The surface that this nanobody covered on the Gene 1 protein of Mycobacterium phage L5 consisted of several loops and the face of a neighbouring helix. The loops offered tryptophan rings and backbone groups free to hydrogen-bond, while the helix mixed hydrophobic side chains with charged ones. Every structure and binding outcome described here was computed rather than measured.

Target sequence: MHGTRSSAHWSTQPGKFDVLNLRMTFESSSAYEIPDLRPTDFVPAYLAAWNMPRHRDYAAKNGGALHFFLDDYRFETAWSSPERLLDRVKQVGAALTPDFSLWTNMPKAAQLWNVYRSRWCGAYWQSEGIEVIPTACWATPDTFDFCFDGIPMGSTVAISSMGIRSSKVDQELFRYGLRELIDRTQPQLLLAYGQLRHCDDMDLPEVREYPTYWDRRRKWVTADGRPGK

Starting nanobody, numbered sequentially along the chain: QVQLVESGGGMVQPGGSLRLSCAASGFTVRKQVMSWVRRAPGKGPEWVSTIIPGEGFTYYADSVKGRFTISRDNAKNTLYLQMNSLKPEDTALYYCARYNLGSSSRGGSDYWGQGTQVTVSS

This is the structural model for those sequences.
């Protein structure tokens, strides 16, 4: 028995210790082996936050999809426990890919890893028969080398409007990456979480805007004429 | 540990020039989004200029466009602001800052220095 003992203390085999999810890999045309997604023409009637059970119930009944425009720690389990959380995704039947953050202050390796994890989750859900909408994220222009990998031509594609709301430099970087997304992937429809401001002069595909959580709370307050708490 | 140290401020007459420096440690300036921000007496912070990794990615506030030039020296890990044709309105405490942003998130400065004073007076 001594000759069969390994000095390695862990395994990448399927099970509890496969923290890299190497038990499943998916086809890729990317130089970084980032998984390819199949295109979709699905248009959700509603976007439900991953962590909101009542919103997921509504989306399941009303042609909605899951969204991940949340702090990353709130949806880490989509990556770390993908089989355990699969039933949550199947309940709704449609999902955006998780938008693991691409901050400009992150190391390039971490940015690359977050793009890989986003597409991996999407490819896994597609292999289980779930409708998947790619979510596109970018940071500085040097991330364009990889950040759109795995997004198919001519698909519905989701974006957040959060990056365009601040300074002039935020707006210029957002617009530059949005143009690159459009040029490289030619989306048939853009789903925007929040209002897509400061883009009126761009040659965009069709855009469908969805209210953010805070947009819904502000509209409720505005409708009754009192500030929300 | 991230540190930014501005220098090169001083007094200058209108129409004069100054070059501000920002020595960085704890990170590589070449790989980061870097900004100059100024605060005039009694005023809030005003964005001046930003440089983004890559060739030709510099941005300026309308009030300084054509007069100020942002640059960096990667060998010295240092950010610069060349200020020409200075006006009394340019009088302020000038900070360099590291700016953090992404397409899905609001941007903001995550580190800045102590600032260097620029005074333009006749």

In the starting model, the first reference, CDR2 lay against target Thr140, Pro141 and the helix. CDR3 reached between the target's Trp103 to Asn105 loop and helix residues Asp170, Leu173 and Phe174.

The first mutant of the binder, Lys31Tyr + Phe57Tyr + Arg106Gly, came out ahead in the prediction. Arg106 in CDR3 had only grazed the target, whereas glycine made a main-chain hydrogen bond with target Met162, perhaps because it let the loop bend more freely. Position 31 stayed peripheral, and Tyr57 rested on target Pro141 and Tyr176 as phenylalanine had. Their contributions could not be separated, and all three replacements entered the reference.

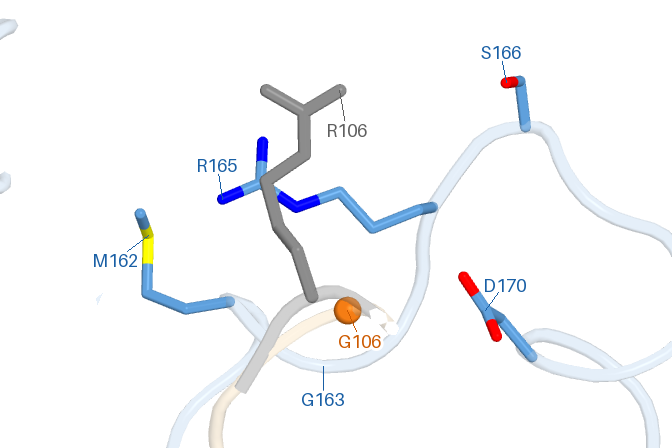
Arg106Gly is shown near target Met162, Gly163 and Asp170, with the old side chain gray, the new one orange and target residues blue. Each close-up shows one of several predicted models, with close polar atoms joined by dashes; the description keeps to bonds found in a majority of the models.

Tyr57Phe + Asn100Asp + Gly106Arg was far inferior by the score and was dropped. The binder shifted, with Arg106 forming a salt bridge to target Asp71 and Phe57 finding no lasting contact. Asp100 lost the hydrogen bonds that asparagine had made to target Thr104 and Asn105, plausibly because a carboxylate cannot donate to backbone carbonyls.

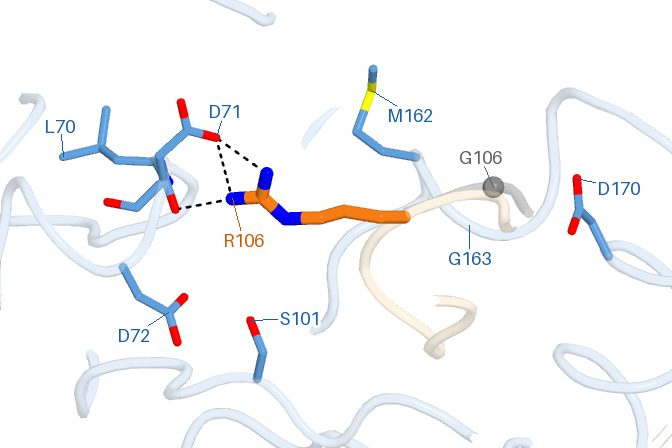
Gly106Arg is shown with target Leu70, Asp71 and Met162.

With Asn100Leu + Leu101Phe + Ser105Gly, predicted affinity increased. Phe101 kept the main-chain bonds to target Thr104 and reached Ala139 and Phe174, suggesting that a ring filled this hydrophobic recess better. Leu100 gave up the asparagine's hydrogen bonds but still touched target Asn105, while Gly105 let go of target Trp103. This mutant became the reference.

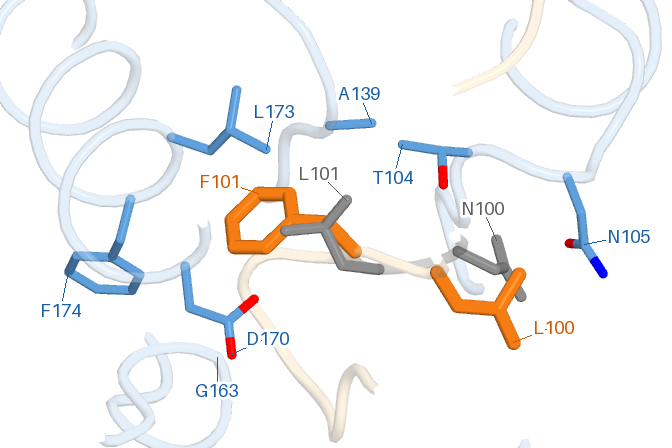
Leu101Phe and Asn100Leu are shown with target Thr104, Asn105, Ala139 and Phe174.

Pro53Gln + Ser103Leu + Gly105Asp came out far behind in the prediction and was discarded. Pro53 had rested on target Thr140 and Asp142, and binder Ser103 had hydrogen-bonded to the backbone of target Trp138 and Gly163. Leucine may have been too bulky for that polar niche, but the mutant could not be placed reliably enough to tell.

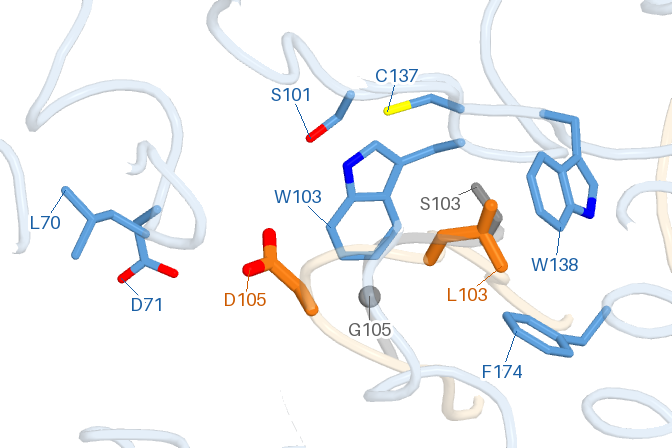
Ser103Leu and Gly105Asp are shown with target Trp103, Trp138 and Phe174.

For Tyr31His + Leu100Asp + Phe101Leu, predicted affinity decreased sharply, and the reference stood. No dependable binding mode emerged. Leu101 had been compatible with the starting interface, so suspicion fell partly on Asp100, now present in two heavy losses, although removing the ring from beside target Phe174 may have added to the cost.

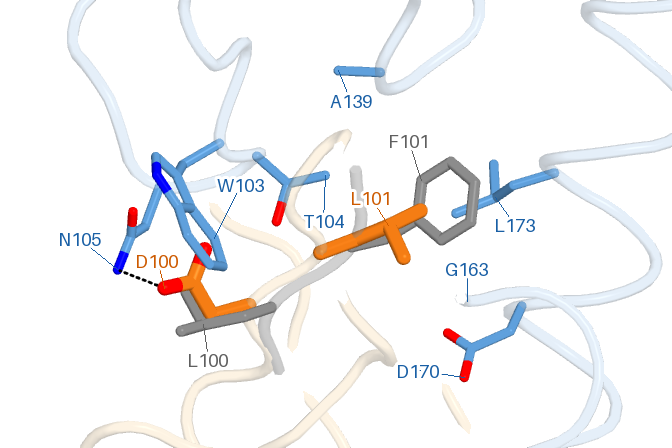
Phe101Leu and Leu100Asp are shown with target Thr104, Asn105 and Leu173.

Val33Tyr + Pro53Asn + Phe101Thr was also far inferior by the score and was set aside. Val33 had lain against target Thr104, where tyrosine may not have fitted, and threonine offered much less hydrophobic surface than Phe101. The modelled complex was too uncertain to confirm either idea or to show the effect of losing the proline.

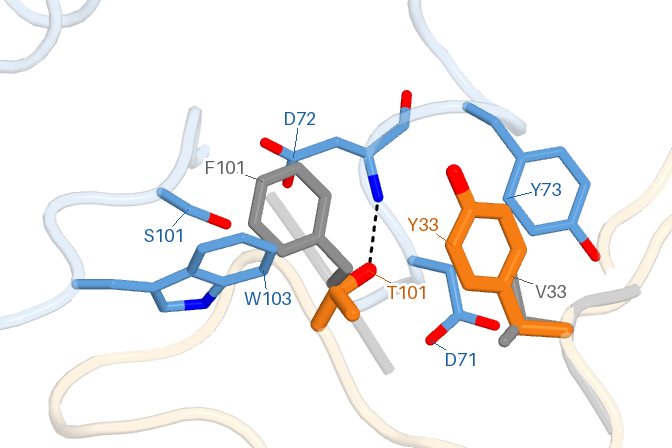
Phe101Thr and Val33Tyr are shown near target Asp71, Tyr73 and Trp103, with the old binder laid onto the new pose.

Phe101Tyr + Gly102Ser + Gly105Ser was superior by the score. Tyr101 stayed against target Ala139, Asp170 and Leu173, and its hydroxyl added hydrogen bonds to the backbone of Gly163 and Phe174, so the recess apparently suited a ring with a polar tip. Both new serines leaned on target Trp103, whereas the glycines had made little contact. The three replacements were carried forward together as the reference.

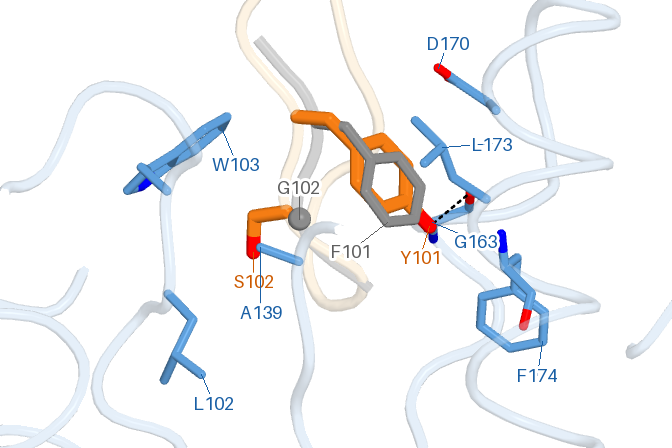
Phe101Tyr and Gly102Ser are shown with target Trp103, Gly163 and Phe174.

Gln32Met + Ser102Leu + Gly106Lys came out far behind in the prediction and was not kept. Methionine could not reproduce the hydrogen bond from Gln32 to the backbone of target Thr104, and leucine may have crowded the serine's place against target Trp103. Without a trustworthy placement of the binder, both explanations remained conjecture.

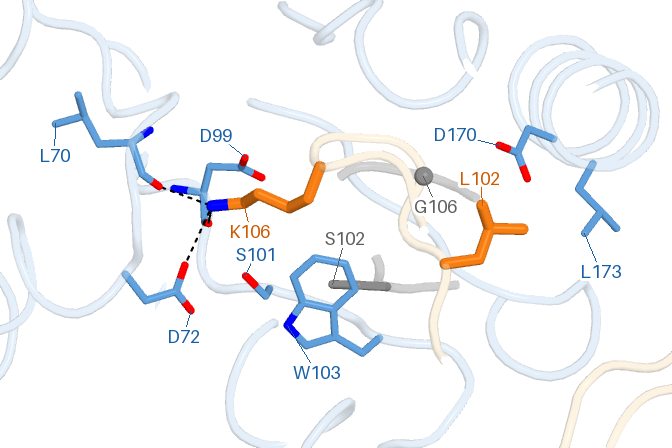
Gly106Lys and Ser102Leu are shown near target Asp72, Asp99 and Trp103, with the old binder superposed on the new pose.

With Tyr57Val + Tyr59Ile + Tyr101Leu, predicted affinity decreased greatly, leaving the reference in place. Leu101 preserved the main-chain bonds to target Thor104 but lost those of the hydroxyl, along with the contact to Ala139. In CDR2, Val57 no longer reached target Pro141, and Ile59 lost the hydrogen bond to target Tyr176. Smaller aliphatic groups seemed unable to replace the three tyrosines at once.

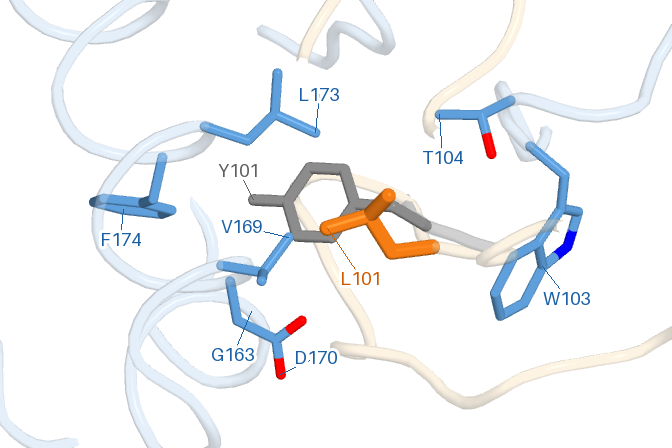
Tyr101Leu is shown with target Thr104, Gly163, Val169 and Leu173.

Ile52Val + Tyr57Ile + Gly106Thr came out about level in the prediction, so the reference was retained. Val52 still touched target Leu173, Ile57 kept Pro141 while losing Tyr176, and Thr106 only brushed the surface. Binder Tyr101 also lost its bond to target Gly163, which suggested that this bond was not essential.

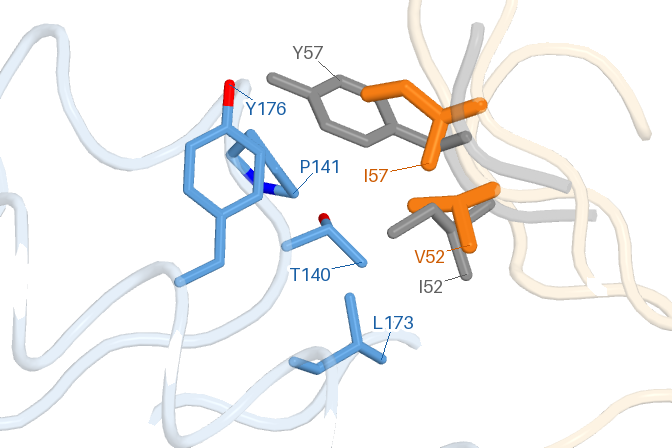
Ile52Val and Tyr57Ile are shown with target Thr140, Pro141, Leu173 and Tyr176.

Leu100Asn + Ser105Glu + Gly106Lys left predicted affinity essentially unchanged and was not adopted. Asn100 regained its hydrogen bonds to target Thr104 and Asn105, perhaps offset by CDR2 losing its packing against target Tyr176. Glu105 lay on target Trp103 as serine had. Lys106 hardly engaged the target, and its tolerance here pointed to Met32 or Leu102 as the likelier trouble in the earlier mutant containing it.

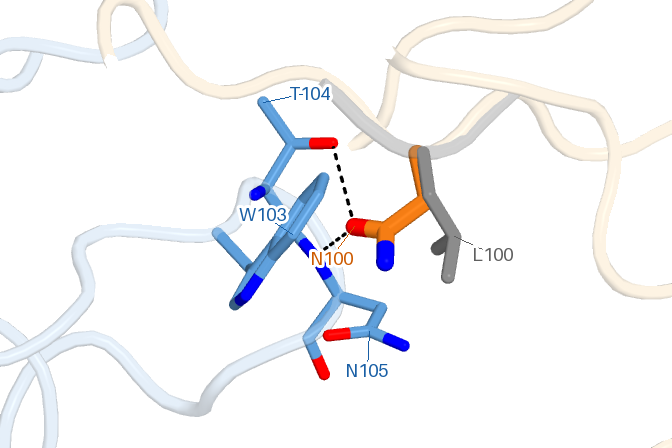
Leu100Asn is shown with target Trp103, Thr104 and Asn105.

Tyr57Thr + Leu100Thr + Tyr101Ile was far inferior to the reference by the score and was rejected. Thr100 kept the leucine's partners, but Thr57 lost hold of target Pro141 and Tyr176, and Ile101 no longer reached target Ala139, Gly163 or Phe174. Weakening both patches together probably accounted for the size of the drop.

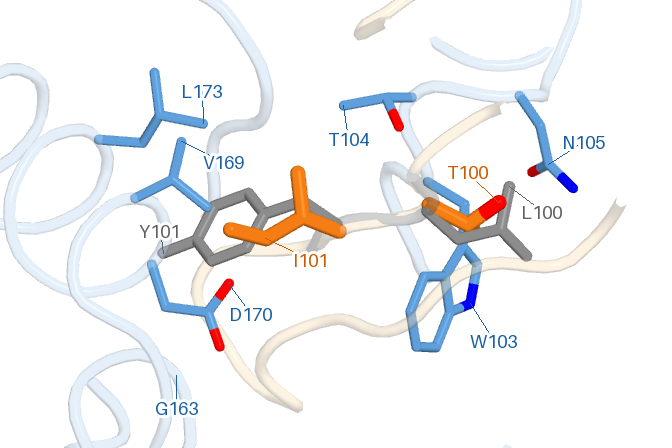
Tyr101Ile and Leu100Thr are shown with target Trp103, Asn105, Asp170 and Leu173.

Leu100Trp + Tyr101Ser + Gly107Thr came out behind in the prediction, and the reference held. Ser101 gave up the ring's packing but hydrogen-bonded to target Asp170. Thr107 bonded to Asp170 through its side chain, where glycine had used its backbone, and Trp100 stayed on target Trp103 and Asn105. These contacts may have made the loss milder than in other mutants that removed the ring.

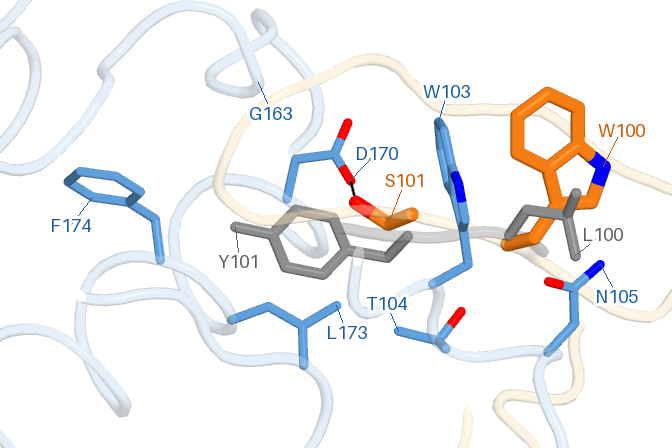
Tyr101Ser and Leu100Trp are shown with target Trp103, Asn105, Asp170 and Phe174.

For Tyr31Gln + Ser104Thr + Gly106His, predicted affinity decreased slightly, and the replacements were not kept. Thr104 traded a main-chain hydrogen bond to target Ser160 for packing against Cys137 and Ser160, His106 gained a bond to target Arg165, and position 31 remained marginal. With gains and losses elsewhere too, the contacts did not clearly explain the small decline.

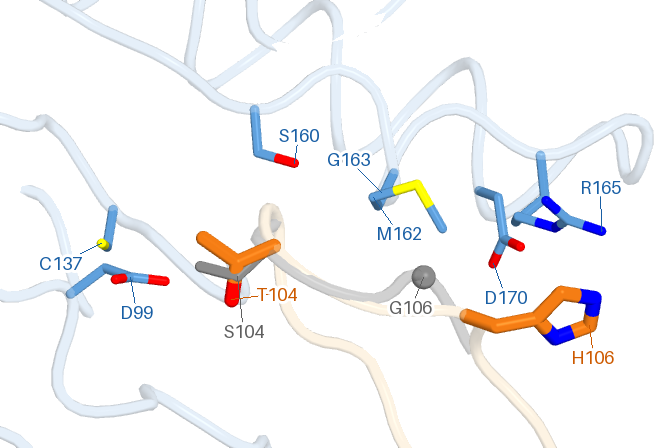
Ser104Thr and Gly106His are shown with target Cys137, Ser160 and Arg165.

The best design overall was therefore the seventh mutant, which differed from the start by Lys31Tyr + Phe57Tyr + Asn100Leu + Leu101Tyr + Gly102Ser + Arg106Gly, position 105 having returned to serine. It was far superior to the starting nanobody by the score, and its interface was predicted with confidence.

Final sequence: QVQLVESGGGMVQPGGSLRLSCAASGFTVRYQVMSWVRRAPGKGPEWVSTIIPGEGYTYYADSVKGRFTISRDNAKNTLYLQMNSLKPEDTALYYCARYLYSSSSGGGSDYWGQGTQVTVSS

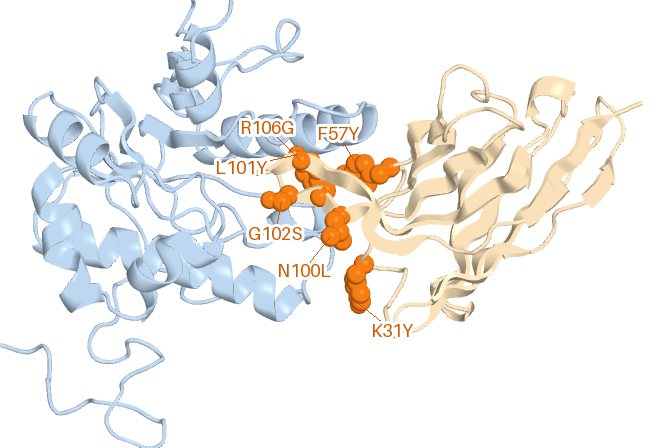
The whole final complex is shown with the target pale blue, the binder pale orange and side chains that differ from the start as orange spheres.

Taken together, the predictions favored a CDR3 that hydrogen-bonded to the target's loop backbone while setting an aromatic ring against the helix, although no replacement was tested alone. Binder position 101 appeared central, preferably as tyrosine, with its main chain on target Thor104 and its ring beside Ala139 and Leu173. Small serines suited binder positions 102 to 104, facing target Trp103, Trp138 and Ser160, and position 100 accepted leucine or asparagine. Binder Tyr99, never varied, bonded to target Ser167 and Asp170.

Outside CDR3, the models favored a sizeable hydrophobic group at binder position 57, such as tyrosine or isoleucine, on target Pro141, with binder Gln32, Val33, Pro53 and Tyr59 retained. Positions 31, 105 and 106 seemed more permissive. The predictions argued against aspartate at 100, leucine at 102 or 103, and above all losing the ring at 101, particularly together with a smaller side chain at 57.